# Side-chain swaps in a nanobody designed against SKP2A

The target was the putative F-box protein SKP2A from Mesangiospermae.

Target sequence: MNSLVQSLAPKFTKLQVLSLRQDRPQLEDIAVETVATLCHDLRDLDLSKSFRLTDCSLYSLANGCPRLTKLNISGCSAFSDSALAYLTSYCRNLKSLNLCGCVRAATDRALQAIAYNCSQLQTLNLGWCEDISDNGVTSLASGCPDLRALDLCGCVLITGFDFDDVAEALLLEDVFALTLV

Starting nanobody sequence: QVKLEESGGGLVQAGGSLRLSCAASERLDNFYPTAWFRQAPGAEREFVAVIGNRRGSTYYADSVKGRFTISRDNAKVTVYLQMNNLKREDTAVYFCAVSTRKLGWRRARAYDYWGQGTQVTVSS

Folding the sequences together gives this model.
């Protein structure tokens, strides 16, 4: 997989949509770095289940792909919240972000960074990110006026919200059902 | 279409207090949050404080927390900003705004209706 990505990226420098899904992903940082240095028009990127990727991949994407609007890093368990915050400071056009299972990256601190940097966000998946609390979600709600889909399945620390308009906006049965799982 | 008019601005010494008022041309029940923003010369509009429609819950920028208090009258046609212990950094034009959106209350673009602003100047 890594060698194939490195050989093909120079041939597709105008690429906007890339999906790198495998049953047993072997994708490593060098492949993501190669894509990020050559494919600057990238809008949609799917790296799901690529558990070998480290913060280096996020730094490369931040510097090389600021036009990203859709990013799926679900199941990429090695990313930190600091690297995610760095990414959001450059990829400010994100509309869809999937962080399902990213327990180290998806923290209240990272949600604060998303809220400050990604004002166009419409969809955020935080499933199984058990460290997310009411404070993190309130921060997110304060900065993302276009947010319309929020997955909190398995976010056991969510109990309620201090600001009444947040509670009304997020009084979806899915939010309360997710907190009981 | 709601009209908003700010008043209560002026010149005050550092450490002093001012109370700003925002009068609405209709009841604020049909709007979600009401907020105060401020703009210093050459800067972007900065969030100051917000009060929610239903329970009157409040949220403040870190720079004003503990010094400023947002409140609303019983008729829900006037919103206030009580500003205590004023600092030179608080000098700005202060705007009130109302939103038809539930989310993004820190963002100026989330607000649909704005007043013309009132000047607050804090001297040494």
């Amino acid at each position: 997989m890594n060698s194939l990505v490195q050989s093909l990226a120079p041939k597709f420098t105008k690429l906007q949509v890339l999906s790198l899904r495998q049953d047993r992903p072997q994708l490593e940082d060098i492949a993501v770095e190669t894509v990020a240095t050559l494919c600057h028009d990238l809008r949609d990127l799917d790296l799901s289940k690529s558990f070998r990727l480290t913060d280096c991949s996020l730094y490369s994407l931040a510097n090389g792909c600021p036009r990203l609007t859709k990013l799926n890093i679900s199941g990429c368990s090695a990313f930190s919240d600091s690297a995610l915050a760095y990414l959001t400071s450059y990829c400010r056009n994100l509309k869809s972000l999937n962080l399902c299972g990213c327990v180290r990256a998806a923290t209240d601190r990272a949600l604060q960074a998303i809220a400050y940097n990604c004002s166009q966000l419409q969809t955020l998946n935080l499933g199984w990110c058990e460290d997310i609390s009411d404070n993190g979600v309130t921060s997110l709600a304060s900065g993302c006026p276009d947010l319309r889909a929020l997955d909190l399945c398995g976010c056991v620390l969510i109990t309620g919200f201090d600001f009444d308009d947040v509670a009304e906006a997020l009084l979806l049965e899915d939010v309360f059902a997710l907190t009981l799982v | 279409q709601v009209k908003l008019e700010e008043s209560g601005g002026g010149l005050v010494q550092a450490g002093g207090s001012l109370r700003l008022s925002c009068a609405a041309s209709e009841r604020l029940d049909n709007f979600y949050p009401t907020a105060w923003f401020r703009q210093a010369p050459g800067a972007e509009r900065e969030f100051v404080a917000v009060i929610g429609n239903r329970r009157g819950s409040t949220y403040y920028a870190d720079s004003v927390k503990g010094r400023f208090t947002i409140s609303r009258d019983n008729a829900k046609v006037t919103v206030y900003l009580q500003m205590n212990n004023l600092k030179r950094e608080d000098t700005a034009v202060y705007f009130c705004a109302v939103s038809t959106r539930k989310l993004g209350w820190r963002r100026a673009r989330a607000y649909d209706y704005w007043g013309q602003g009132t000047q607050v100047t804090v001297s040494s």

All structures and outcomes described here were computed, and none was measured in an experiment.

Trial 1. Leu103→His, in the nanobody's CDR3 loop, was predicted to destabilize the complex relative to the starting design, which remained the baseline. The leucine had nestled among target residues Ala141, Pro145, Leu147 and Ala169, whereas the histidine variant could not be placed reliably. A polar ring was probably a poor match for this nonpolar patch.

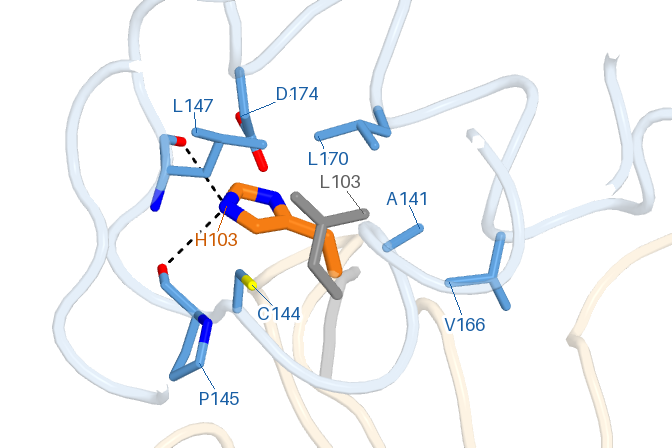
Leu103→His, with the old side chain in gray, the new one in orange and target residues, including Ala141, Pro145 and Leu147, in blue. Dashes in these pictures mark polar contacts in a single prediction; the discussion ignores those that don't recur across predictions.

Trial 2. With Lys102→Leu in CDR3, the modelled interface deteriorated. The lysine had rested against the target's Glu168 and Ala169, and no dependable binding arrangement emerged without it. Leucine offered nonpolar surface but no positive charge, which may have mattered beside an acidic helix.

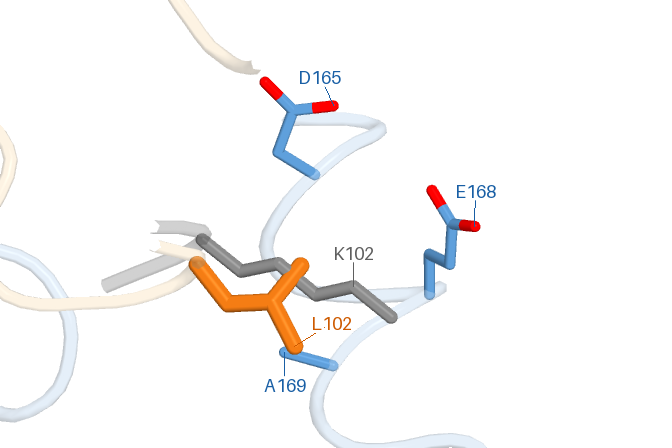
Lys102→Leu, laid onto the earlier design's pose, beside target residues Asp165, Glu168 and Ala169.

Trial 3. The CDR2 swap Arg54→Gly was inferior to the baseline by the score. The arginine had formed a salt bridge with target Glu168, while the variant's position on the target was uncertain. Losing that charge pair was a likely cause, and glycine may also have loosened the loop.

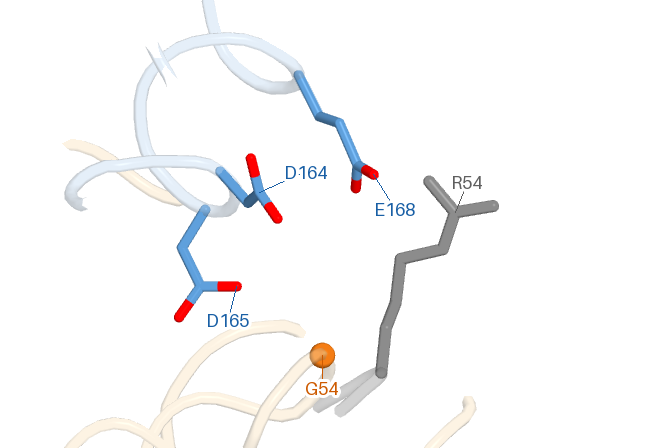
Arg54→Gly, shown with target residues Asp164, Asp165 and Glu168.

Trial 4. Ser57→Lys, also in CDR2, was probably inferior by the score, and the baseline was retained. The small serine had lain against target Phe163, and the lysine variant had no trustworthy placement. A long, charged side chain may have been hard to accommodate there, even with acidic target residues nearby.

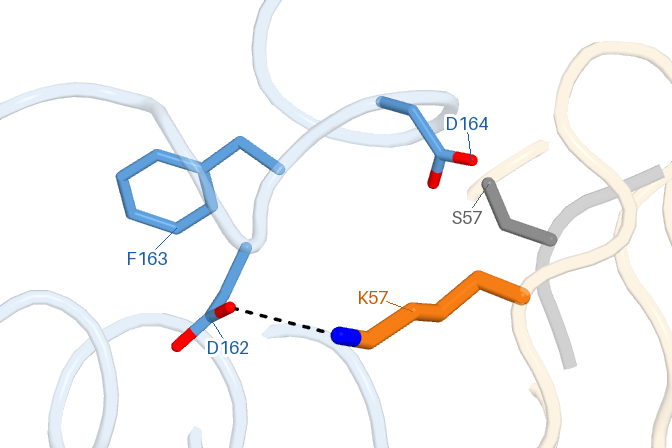
Ser57→Lys, shown with target residues Asp162, Phe163 and Asp164.

Trial 5. Gly52→Asp in CDR2 was predicted to destabilize the complex. The glycine had only grazed the target's Phe163, Asp164 and Asp165, and the variant yielded no reliable model of binding. The swap would have brought a carboxylate close to those aspartates, so charge repulsion was a plausible explanation.

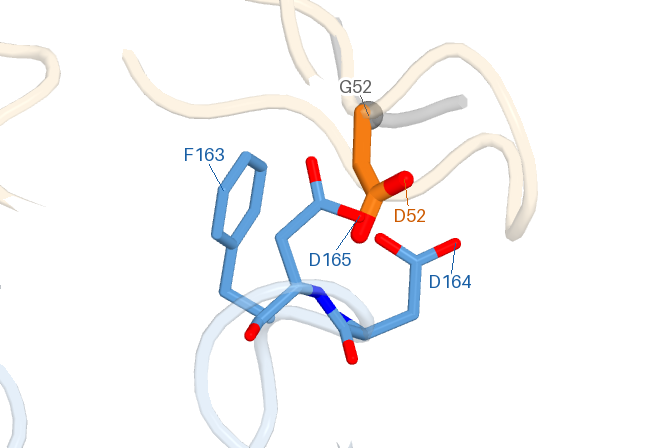
Gly52→Asp, laid onto the earlier design's pose, near target residues Phe163, Asp164 and Asp165.

Trial 6. After Arg107→Tyr in CDR3, the modelled interface deteriorated. The arginine had hydrogen-bonded to the target backbone at Ala115, Tyr116 and Gly143 while leaning on Ser119 and Gly143. The tyrosine variant found no convincing fit. Arginine's guanidinium group can donate to several carbonyl oxygens at once, a role that a rigid ring with a single hydroxyl presumably could not fill.

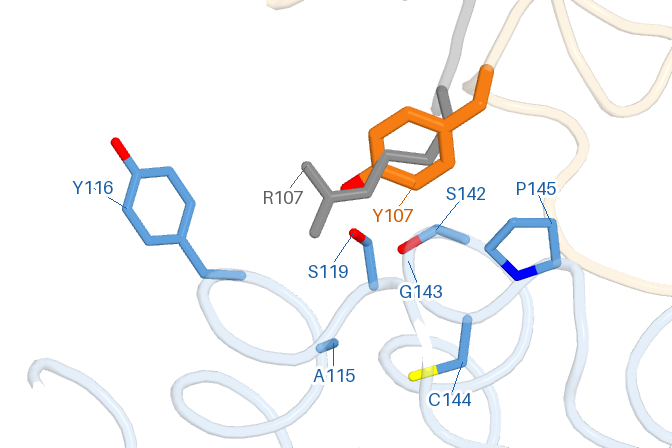
Arg107→Tyr among target residues including Ala115, Tyr116, Ser119 and Gly143.

Trial 7. Arg54→Ile in CDR2 proved inferior by the score. Like glycine, isoleucine could not form the arginine's salt bridge to target Glu168, and the binding geometry again became uncertain. Since both a minimal residue and a bulky nonpolar one fell short, the position seemed to depend on arginine's charge and reach.

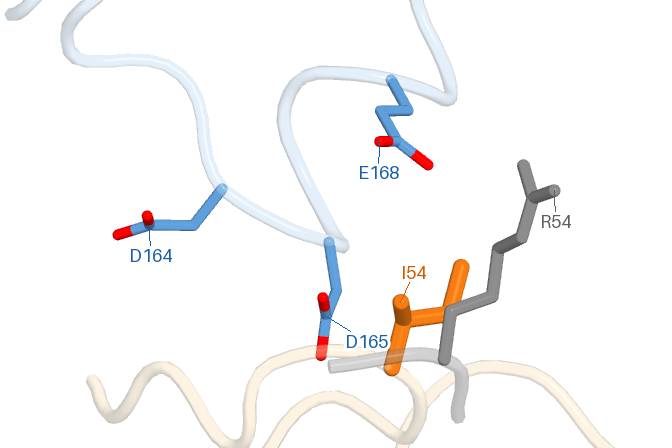
Arg54→Ile, shown with target residues Asp164, Asp165 and Glu168.

Trial 8. The CDR3 swap Gly104→Phe was predicted to destabilize the complex. The glycine had made a main-chain hydrogen bond with the backbone of target Ala141, and the variant could not be positioned with confidence. Such a close approach between backbones probably left no room for a phenyl ring, or required a loop shape that glycine adopts more easily.

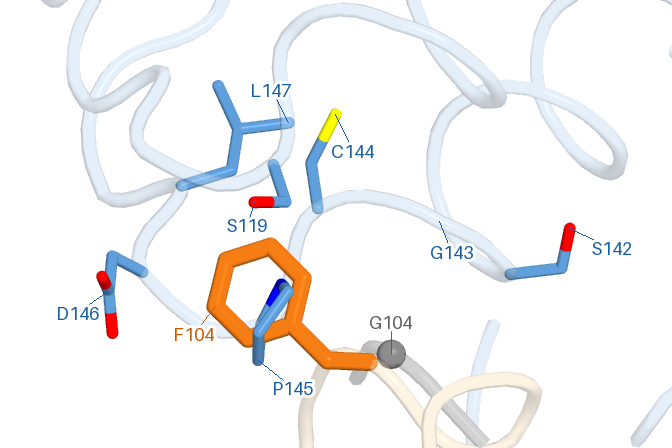
Gly104→Phe, laid onto the earlier design's pose, with target Ser119 and the stretch from Ser142 to Leu147.

Trial 9. With Arg106→Met in CDR3, the modelled interface improved, and this variant became the baseline. The arginine had touched target Ser142 and shared a backbone hydrogen bond with it. Methionine kept both interactions and also settled against the target's Tyr116 and Gly143. Elsewhere, nanobody Leu103 gained contact with target Leu170, and nanobody Arg107 with target Pro145. The arginine at 106 had had no salt-bridge partner, so a flexible, uncharged side chain probably suited the surface beside the tyrosine better.

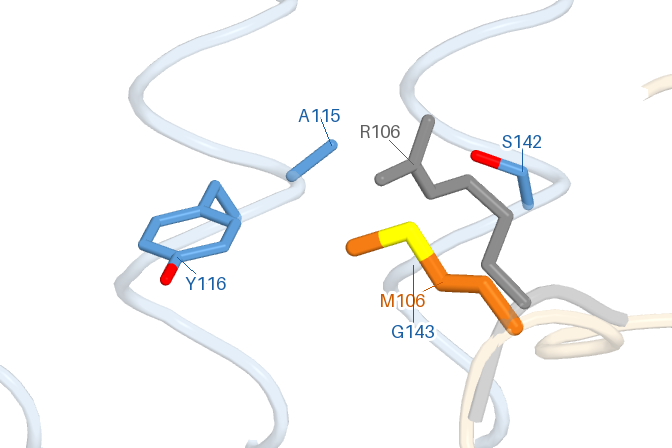
Arg106→Met, shown with target residues Ala115, Tyr116, Ser142 and Gly143.

Trial 10. Tyr32→Val in CDR1 left the score essentially unchanged from the Met106 baseline and was not carried forward. The tyrosine had rested on target Asp165, whereas valine made no consistent contact with the target. That contact apparently contributed little.

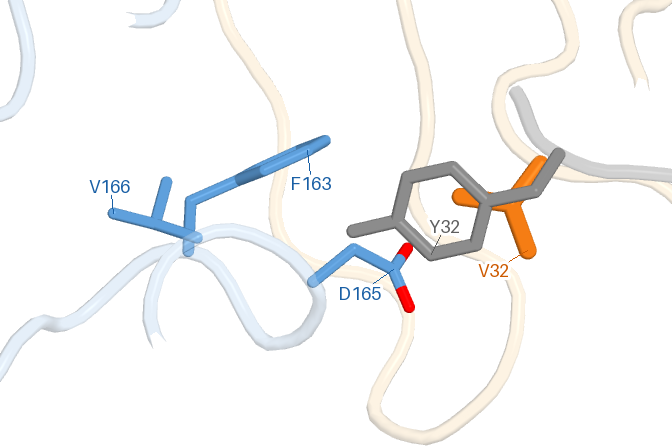
Tyr32→Val, shown with target residues Phe163, Asp165 and Val166.

Trial 11. Trp105→Phe in CDR3 was far inferior by the score. The tryptophan had spread across the target's Thr138, Ala141, Ser142, Phe163 and Val166, with a backbone hydrogen bond to Ser142. No credible arrangement emerged for the phenylalanine variant. Its smaller ring probably could not span the same surface, suggesting that aromatic character alone was not enough.

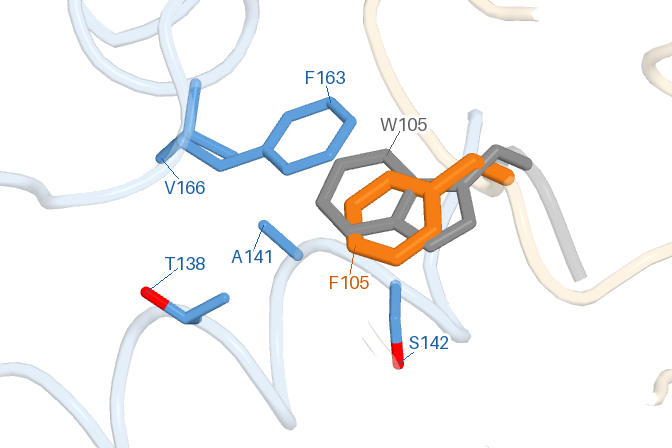
Trp105→Phe among target residues Thr138, Ala141, Ser142, Phe163 and Val166.

Trial 12. Leu103→Trp in CDR3 was predicted to destabilize the complex severely. In the baseline, the leucine sat against target residues Ala141, Pro145, Ala169 and Leu170, while the variant had no reliable placement. The indole ring was probably too large for this site. Together with the histidine result, this pointed to a preference for an aliphatic side chain of moderate size.

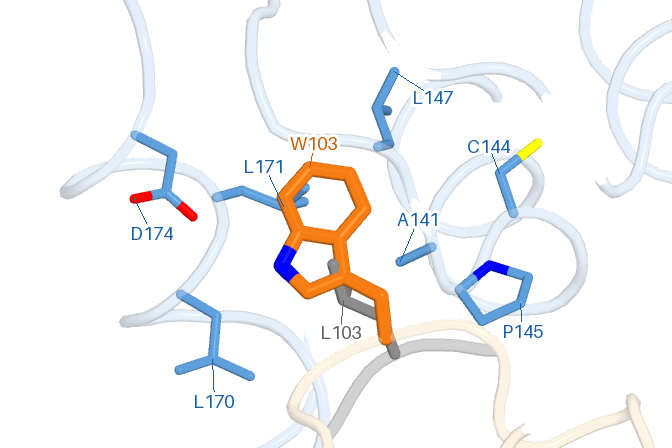
Leu103→Trp among target residues including Ala141, Pro145, Leu147 and Leu170.

Trial 13. With Trp105→Leu in CDR3, the modelled interface deteriorated sharply. The tryptophan had linked the target helix bearing Thr138, Ala141 and Ser142 to Phe163 and Val166, and without it the nanobody's position was again unresolved. Leucine, like phenylalanine, was hydrophobic but smaller, which supported the inference that the broad indole surface mattered.

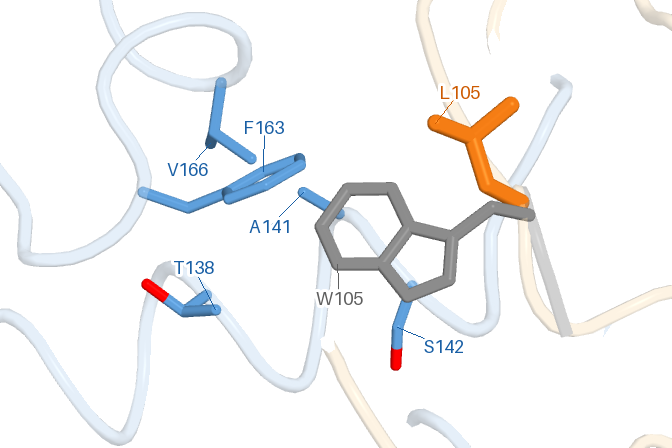
Trp105→Leu, laid onto the earlier design's pose, with target residues Thr138, Ala141, Ser142, Phe163 and Val166.

Trial 14. The CDR1 swap Pro33→Met was superior by the score and joined Met106 in the baseline. Neither proline nor methionine touched the target consistently, so direct contacts did not explain the result. Elsewhere, nanobody Arg55 gained a backbone hydrogen bond to target Asp165, and nanobody Ser57 shifted from target Phe163 to Asp164. The nanobody's Tyr32 and Trp105 lost their contacts with target Asp165 and Phe163, respectively. Replacing a rigid proline may have let the neighbouring loops settle differently.

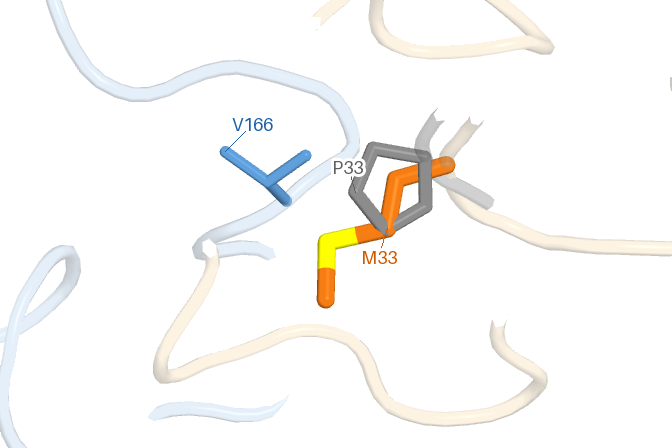
Pro33→Met, shown with target residue Val166.

Trial 15. Arg107→Asn in CDR3 was inferior to the new baseline by the score. Asparagine kept the hydrogen bond to the target backbone at Gly143 but lost those at Ala115 and Tyr116, along with the packing against Ser119, Gly143 and Pro145. In CDR2, Arg55 lost its hydrogen bond to target Asp165, and Ser57 and Tyr59 lost touch with target Asp164 and Thr138, respectively. The short amide presumably lacked the reach to replace arginine's network of bonds.

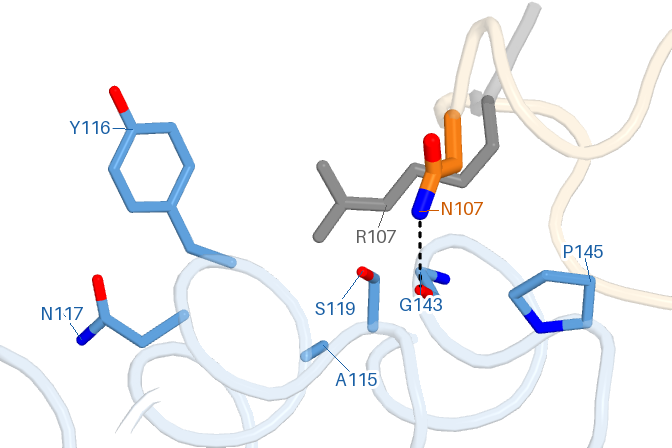
Arg107→Asn among target residues including Ala115, Tyr116, Ser119, Gly143 and Pro145.

Trial 16. Gly52→Tyr in CDR2 was predicted to stabilize the complex and was carried forward. Where glycine had only brushed the target's Asp165 and Val166, tyrosine lay against Asp165. Nanobody Ser57 gave up its contact with target Asp164 and gained hydrogen bonds to Asp165, including a backbone one, while nanobody Lys102 reached target Leu172. The neutral ring probably filled unused space, which suggested that aspartate had fared poorly here because of its charge rather than its size.

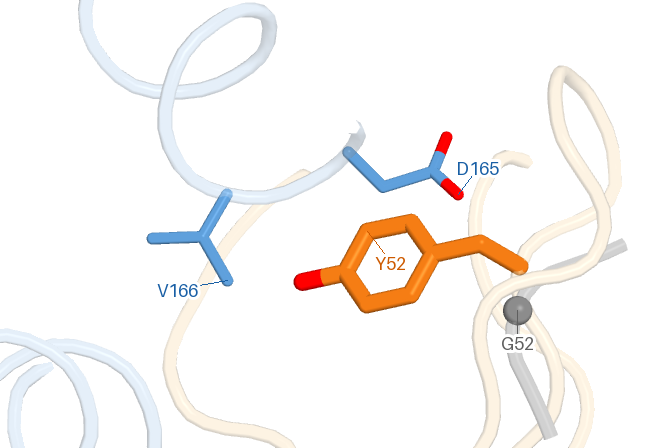
Gly52→Tyr, shown with target residues Asp165 and Val166.

The best design overall carried Pro33→Met/Gly52→Tyr/Arg106→Met. It was far superior to the starting nanobody by the score, and its interface was predicted with confidence.

Final nanobody sequence: QVKLEESGGGLVQAGGSLRLSCAASERLDNFYMTAWFRQAPGAEREFVAVIYNRRGSTYYADSVKGRFTISRDNAKVTVYLQMNNLKREDTAVYFCAVSTRKLGWMRARAYDYWGQGTQVTVSS

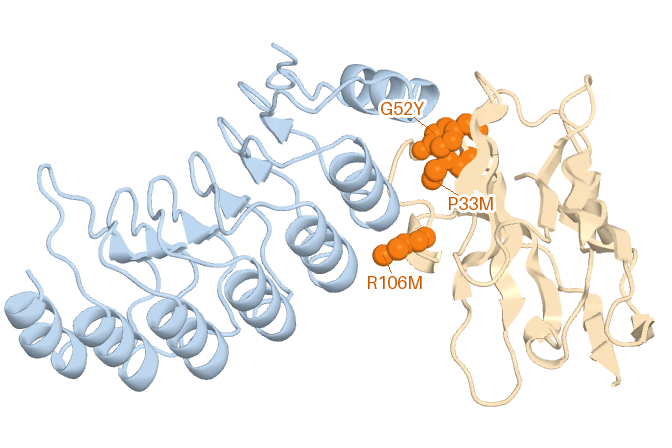
The whole final complex, with the target in pale blue, the nanobody in pale orange and the side chains of Met33, Tyr52 and Met106 as orange spheres.

For this target, the predictions favored a binder with a closely fitted, largely nonpolar CDR3 core. That meant a medium aliphatic side chain at 103, glycine at 104 where the backbones met, and a full tryptophan ring at 105. At 106, uncharged methionine was preferred to arginine beside target Tyr116, while 107 called for arginine's long reach to the target backbone.

Around that core, the models favored positive charges facing the target's acidic residues. In the final design, nanobody Arg54 and Arg55 paired with target Glu168, Lys102 with target Glu173, and Arg101 and Arg109 with target Asp146, although of these only positions 54 and 102 were varied. Tyrosine was preferred at 52, against target Asp165, and methionine at 33 appeared to help indirectly.

The predictions argued against shrinking the binder's Trp105, putting rings at 103 or 104, replacing the basic residues at 54, 102 or 107, and placing a negative charge at 52 beside the target's aspartates. Lysine at 57 was probably also best avoided.